Biochemist: The target is an RNase H type-1 domain-containing protein from Ajellomyces capsulatus: MAPRPRCRCHGFVTPCESKPPNKSSYTPRTAHPTEGVDKKSAAQAFKEWWRSQPSTDLYVFSDGSEQNLDNSRQVGYGFIVYQGNKQLASFSAALSPMSHVFDAEAVGACRALECAVKLLPCVTEDSSNPQIWLCLDNTSVIWGIRGSAAASSNWAYNRCHELLRQHNVGLKWAPGHMGIEGNEEADRLAKRAVSSTAAPAYGLEATPTVSGVRTVAKQLSQEARRKWWSGACGRLSDWYRGWSFSRPTVEYQVKAPPELTMPRHALHRWLALRSSHGDFSWYHRRFQHADARLTCVCGHNKSPEHLVLCRHSQRHFLHWPKRPAARPHNRATAVAYLGSLTPTDFVELLDCTQFYTRYCTR

The starting design is an 80-residue minibinder: NEEEEELEETLEALRKLLRLMKRFMKKVEEIIEEAEEDPDGDPEYIEALRVILEHRRVQYEALKVLYEIIKRMLRRVQRQ

In silico complex, binder last:
């Protein structure tokens, strides 16, 4: 919902009746940073606004960047401070490889604001009280500075809140990559901070962040899966390859996949089924075994699909998990049903049929 | 504070996940041992189980690295 702008209070700290912005744990109803305006229109309006503003005010632009070079993450920010249209200061710095570009945008905004505040005594005429305009592309960072600080890079947001309480600061959405000079300069500076020759992070910038650790965890999980897959996939069945929960699109999560909690007896059967091996592939080697070891008590040969084709299992059909409309009657329908089951469903199927404990005990 | 709480929650979730993965690998190792002792054991099945075991071992070690990183982050936040 796009909140209504106020006079000189539009989305910023105000002496009016507006609630105090920038309490670290408080997020009052406020205007959406874009106010519902598309990026191209907002950029044009921003350029016209900036051209019309007092030449004594400070205009601060900040941006973050990230890049992967040789499997090493690089994250950094850049900022530039103008008085009117005159450049006063610029800076860039790296963050921890265990951080996120949103952290860089928050930390960059924080450092940019600190710089602008430090410059105030040097550029302020005696009777003036210039406004600092913090001009940012990232709406999530704008929300965090206006309201509730994010958990990641929390210190940077809290520092911004302190400075907003102490100084005349306004926030302005400056859409990126739309020809706004300050944004373009901040972008170039941020990209310099993530270049192959960029200096490593120091101080608070070097601290890993919650968002960064989550990102690195996703990348490590994906890399481990790709490495394993490239070396191993030809030795696994098509069925296993089609149903692996380790697919490239599976996001890293701290939640355990359900198969990790399967009881050992069900896990054995699950792995045999999903690999297309186990008892079923061995029936061709029955030259040393009694027929009872090679067949179910129902008389049919053991096979992976027999679990759901056997008359003894089908006796419990009404209780099958994700029960299909009709009992499986051939390999295709059996495989389709078995392929639809999660590990939890499979345990339920084993429990309700008792197939491997009563009827096909090997 | 919010950062400390989120790090503590993440660390606890990772500890649980690492424990479950270690138990899973032990279950697979036991299944392999039983299959090797079976005179009718299928060498192709045993090989498939070893590939699955190796896959989880690689994931387990990567998560241990992350666990230690988050643990260090938490200590730093708590010293502030």

How does it sit?

Structural biologist: Two helices, joined by a loop, lie along the target, making hydrophobic contacts and salt bridges. Every structure and binding outcome here is computed, not measured. The mutated residues are always the binder's, and their partners the target's.

Biochemist: The first candidate has lysine in place of Leu17 and tyrosines in place of Phe24 and Asp40. Leu17 touches target Val254 and Ala256; Phe24 touches Glu259, Leu260 and Leu267; Asp40 touches His289. Beneficial, detrimental or neutral?

Structural biologist: Predicted beneficial, making this the baseline. Lys17 hydrogen-bonds to the target's Gln253 backbone, Tyr24 keeps the ring's contacts while bonding to Glu259, and Tyr40 bonds to Tyr283 and Asp291. These added hydrogen bonds may help, though no mutation is isolated.

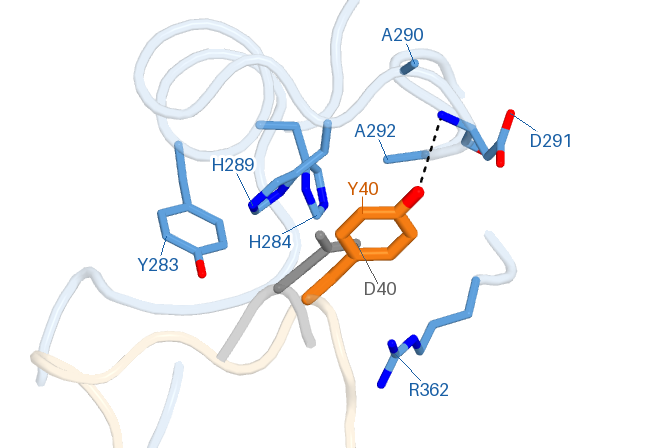
Tyrosine in place of Asp40 near target Tyr283, His289 and Asp291, with the old side chain gray, the new orange and the target blue. Only one of the repeated predictions is pictured each time, with dashes for its possible hydrogen bonds; the discussion ignores those that don't recur across predictions.

Biochemist: Take leucine in place of Glu2, against target Ala151, and isoleucine in place of Val51, against Trp228, Arg235 and Leu236. Tighter, looser or the same?

Structural biologist: The same, as modelled, so the baseline stays. Leu2 still meets Ala151 and Ile51 still meets Trp228 and Arg235; the extra methyl apparently adds little.

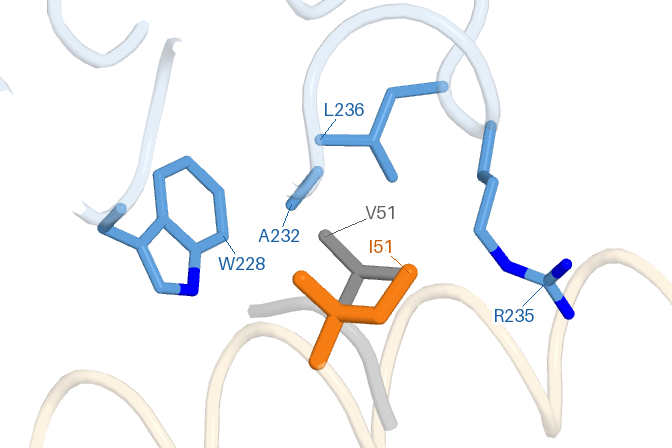
Isoleucine in place of Val51 near target Trp228, Arg235 and Leu236.

Biochemist: Is phenylalanine in place of both Leu20 and Tyr45 worth keeping? Leu20 contacts target Leu260 and Thr261; Tyr45 hydrogen-bonds to His268 and touches Leu271, Ala272 and His277.

Structural biologist: Not especially; predicted binding barely changes. Both rings retain the packing, while the hydrogen bonds to His268 go, suggesting that the hydroxyl is dispensable.

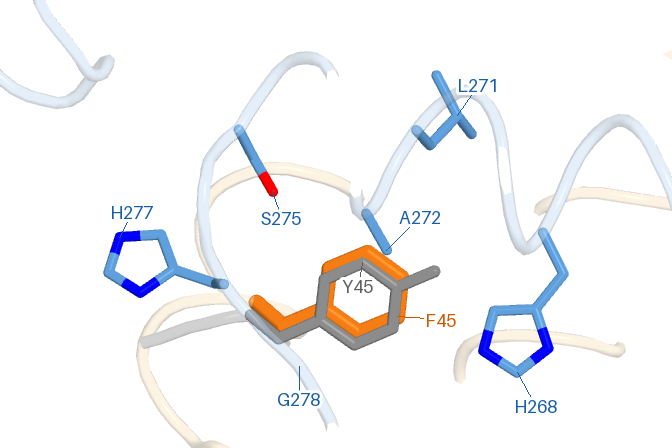
Phenylalanine in place of Tyr45 near target His268, Leu271 and His277.

Biochemist: Tell me whether isoleucine in place of Glu6, glutamine in place of Leu7 and tyrosine in place of Glu47 affect binding. Glu6 and Leu7 touch target Val210, and the glutamates pair with Arg214 and Arg235, respectively.

Structural biologist: They seem to: predicted binding weakens greatly, so they are dropped. No reliable pose emerges, though removing salt bridges and making a hydrophobic contact polar could both hurt.

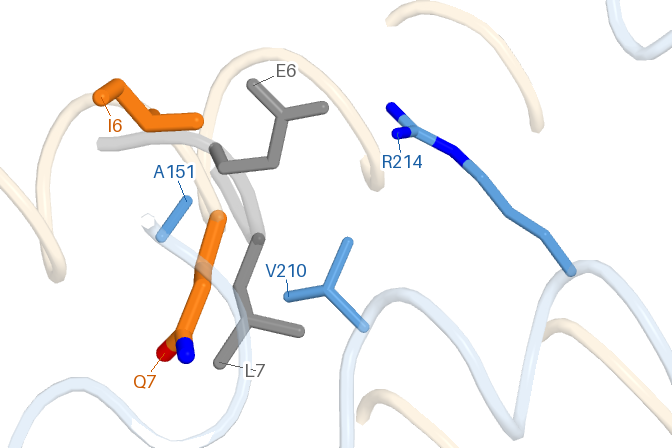
Isoleucine in place of Glu6 and glutamine in place of Leu7, overlaid on the earlier pose near target Val210 and Arg214.

Biochemist: Do aspartate in place of Glu3, which grazes target Ala151, Asn154 and Val210, and glutamate in place of Arg76, which touches Thr207, make it stickier?

Structural biologist: No, about equally sticky in the predictions; the baseline stands. Asp3 only brushes the target and Glu76 has no lasting contact, so the original contacts probably contribute little.

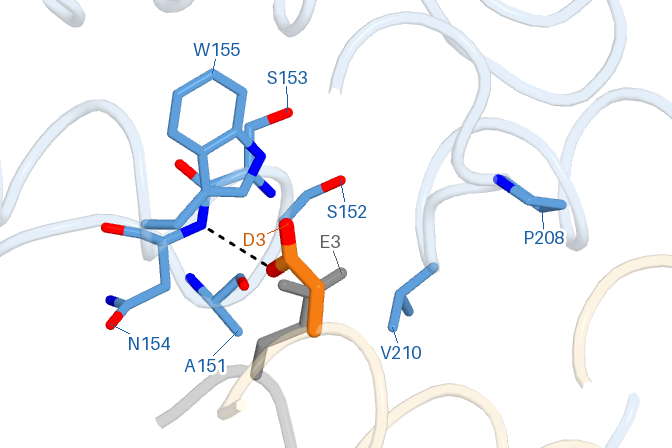
Aspartate in place of Glu3 near target Ala151, Asn154 and Val210.

Biochemist: How would you label isoleucine in place of Leu7, against target Val210, with tryptophan in place of Tyr45, beside His268, Leu271, Ala272 and His277?

Structural biologist: Beneficial, by prediction, and both carry forward. Ile7 moves to target Pro208 and Thr209, while Trp45 gives up the hydrogen bonds but also reaches Ser275. Binder Glu3 gains a bond to the target's Ser153 backbone. A better fit at either site could be responsible.

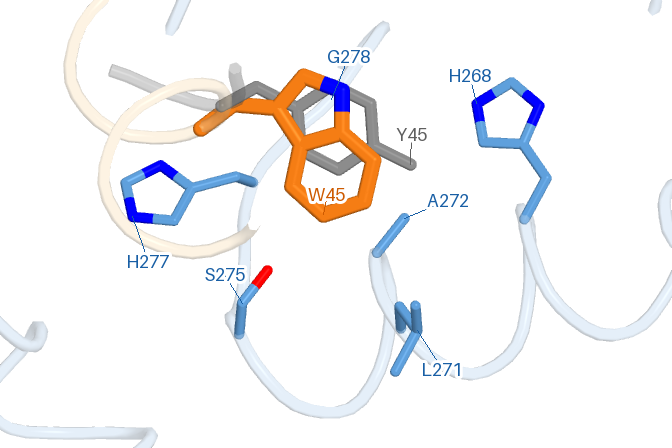
Tryptophan in place of Tyr45 near target Leu271, Ser275 and His277.

Biochemist: Your verdict on glutamate in place of Lys27 and leucine in place of Glu44? Lys27 bonds to the target's Met262 backbone and touches Arg264 and Leu267; Glu44 touches His277 and pairs with Arg286.

Structural biologist: Computed to be much looser, so neither stays. Glu27 pairs with Arg264 but loses Met262 and Leu267; unlike lysine, it cannot donate a hydrogen bond to a backbone carbonyl. Leu44 loses the salt bridge. Either loss may outweigh the new pairing.

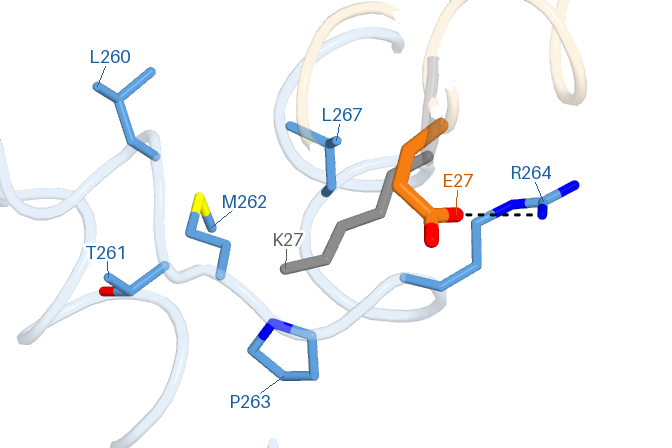
Glutamate in place of Lys27 near target Met262, Arg264 and Leu267.

Biochemist: Would you keep proline in place of Glu47, which pairs with target Arg235, and alanine in place of Leu49, which contacts Leu271?

Structural biologist: No, predicted binding declines sharply, with no dependable pose. Proline removes the charge and may distort the second helix, while alanine offers less hydrophobic surface.

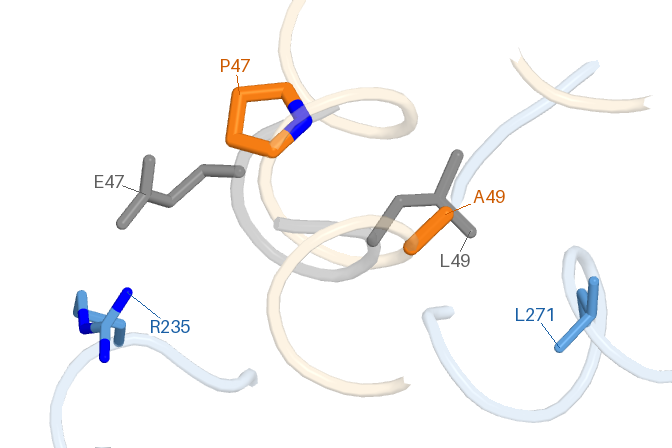
Proline in place of Glu47 and alanine in place of Leu49, with target Arg235 and Leu271.

Biochemist: Is binding affected by aspartate in place of Glu30, glutamine in place of Ile31 and valine in place of Leu63? Glu30 pairs with target Arg264, Ile31 touches Leu267 and His268, and Leu63 skims Ser221.

Structural biologist: Apparently so: modelled binding is far weaker, and the baseline holds. The placement is uncertain, but aspartate may fall short of Arg264, and polar glutamine may suit Leu267 poorly.

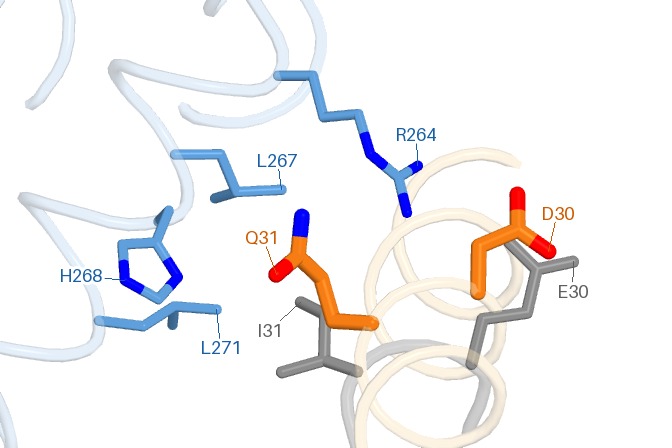
Glutamine in place of Ile31 and aspartate in place of Glu30, with target Arg264, Leu267 and His268.

Biochemist: Is it stickier with aspartate in place of Glu6, arginine in place of Tyr24 and glutamine in place of Leu66? Glu6 touches target Val210; Tyr24 engages Glu259, Leu260 and Leu267; Leu66 contacts Val216, Ala217 and Leu220.

Structural biologist: No, predicted to be far less sticky, so these are discarded. The binder shifts: Asp6 meets Ala151, Arg24 finds no stable partner, and Gln66 retains only Ala217. Polar side chains probably fit these largely hydrophobic patches badly.

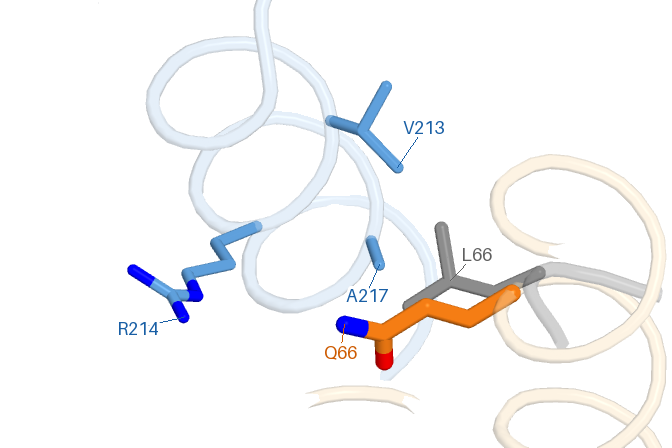
Glutamine in place of Leu66 near target Val213, Arg214 and Ala217, with the old binder overlaid on the new pose.

Biochemist: Which label fits phenylalanine in place of Trp45, spanning target His268 to His277, with isoleucine in place of Leu66, on Val216, Ala217 and Leu220?

Structural biologist: Neutral in the predictions, leaving the baseline unchanged. Phe45 loses Ser275 and Ile66 loses Val216, but the remaining hydrophobic packing seems sufficient. That cautions against crediting tryptophan for the earlier gain.

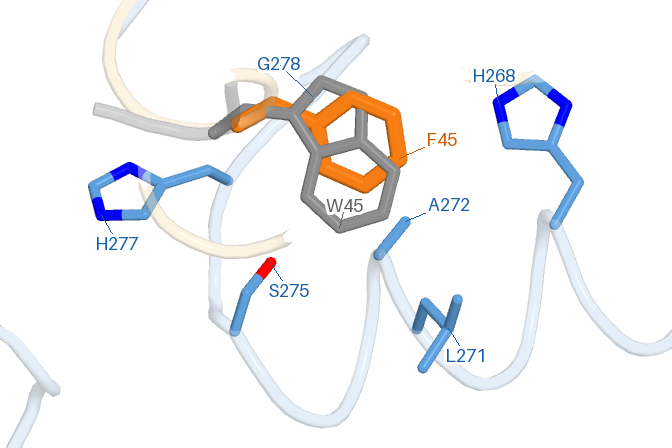
Phenylalanine in place of Trp45 near target Leu271, Ser275 and His277.

Biochemist: Consider histidine in place of Asp42, which hydrogen-bonds to target His277 and Tyr283, and valine in place of Ala48, barely reaching Ser275. Tighter, looser or the same?

Structural biologist: Expected to be the same, so neither is adopted. His42 keeps the Tyr283 bond and trades His277 for Phe287, while Val48 makes only glancing contact. Binder Glu44 now bonds to His277, perhaps compensating.

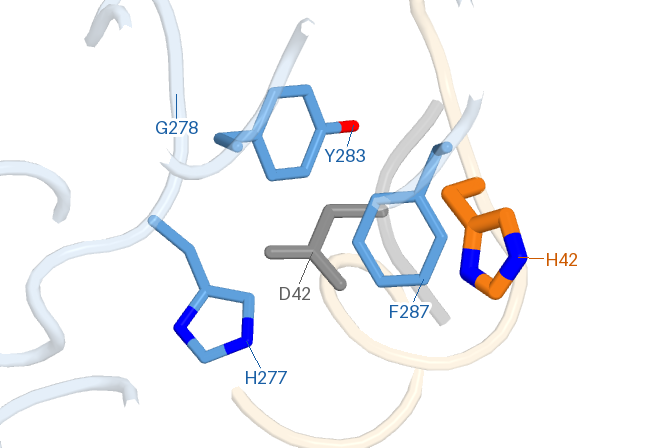
Histidine in place of Asp42 near target His277, Tyr283 and Phe287.

Biochemist: Are leucine in place of Glu2 and tyrosines in place of Ile7 and Met73 worth adopting? Glu2 touches target Pro21; Ile7 touches Pro208 and Thr209; Met73 touches Met98 and Pro208.

Structural biologist: Not really; computed binding hardly moves. Leu2 meets Ala151, Tyr7 shifts to Val210 and Val213, and Tyr73 adds Val213. Other contacts come and go, so the rings seem merely tolerated.

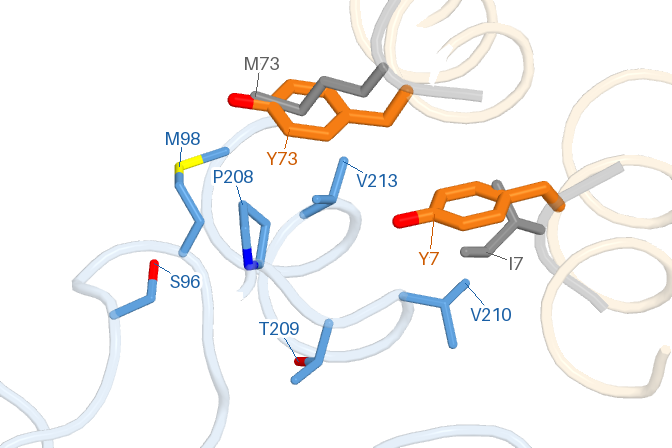
Tyrosines in place of Met73 and Ile7 near target Met98, Pro208, Val210 and Val213.

Biochemist: Do aspartate in place of Glu34, tryptophan in place of Gly41 and leucine in place of Asp42 affect binding? Glu34 pairs with target Arg264, both loop residues make backbone hydrogen bonds with Tyr283, and Asp42 also bonds to His277.

Structural biologist: They seem to: predicted binding falls steeply, and they are set aside. There is no trustworthy pose. The loop may need glycine's flexibility, or the lost His277 bond and shorter acid may matter.

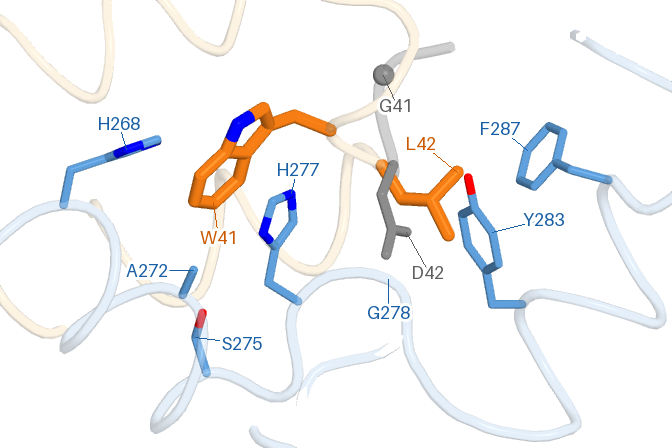
Leucine in place of Asp42 and tryptophan in place of Gly41, with target His277, Tyr283 and Phe287.

Biochemist: Do leucine in place of Val51 and tyrosine in place of His55 make it stickier? Both old residues touch target Trp228; Val51 also meets Arg235 and Leu236, and His55 bonds to Tyr252.

Structural biologist: Yes, predicted stickier, and both join the baseline. Leu51 packs against Ala232, Arg235 and Leu236, while Tyr55 lies along Ala224, Arg225 and Trp228. Broader coverage of this target helix may explain it, though not bulk alone at position 51, given the isoleucine result.

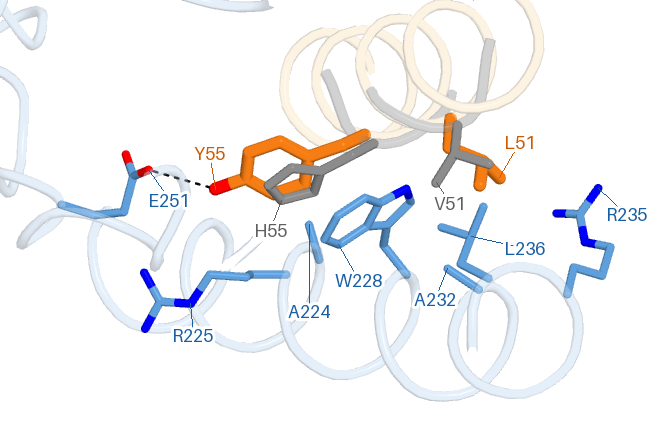
Leucine in place of Val51 and tyrosine in place of His55 near target Arg225, Trp228 and Ala232.

Biochemist: Which design is best overall?

Structural biologist: That one, predicted to bind far better than the start, with a confidently modelled interface. It carries Ile7, Lys17, Tyr24, Tyr40, Trp45, Leu51 and Tyr55: NEEEEEIEETLEALRKKLRLMKRYMKKVEEIIEEAEEDPYGDPEWIEALRLILEYRRVQYEALKVLYEIIKRMLRRVQRQ

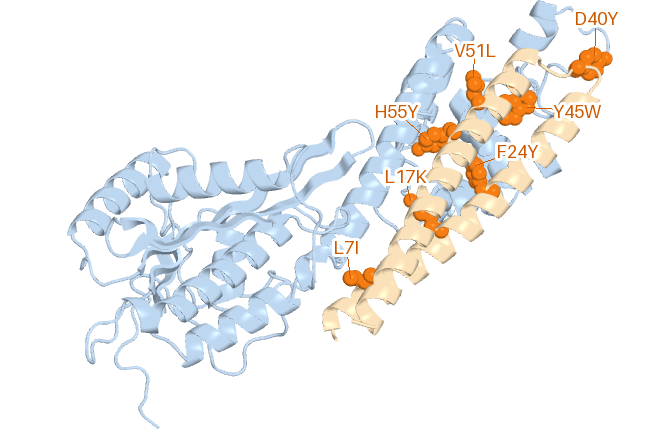
The final complex, target pale blue and binder pale orange, with side chains that differ from the start as orange spheres.

Biochemist: What does this target want from a binder?

Structural biologist: The predictions favor aromatic rings at binder positions 24, 40, 45 and 55, facing target Leu260, His289, Leu271 and Trp228, respectively, and hydrophobic side chains at 7, 31, 49, 51 and 66. They favor binder Lys17 and Lys27 beside the target's backbone, Glu30 and Glu34 at target Arg264, and Glu47 at target Arg235.

Because the mutations come in groups, each preference is an inference. Still, the predictions argue against polar residues on the hydrophobic patches, shortening or removing those glutamates, reversing the charge at 27, proline in the second helix, and bulky hydrophobic replacements at binder Gly41 and Asp42 together.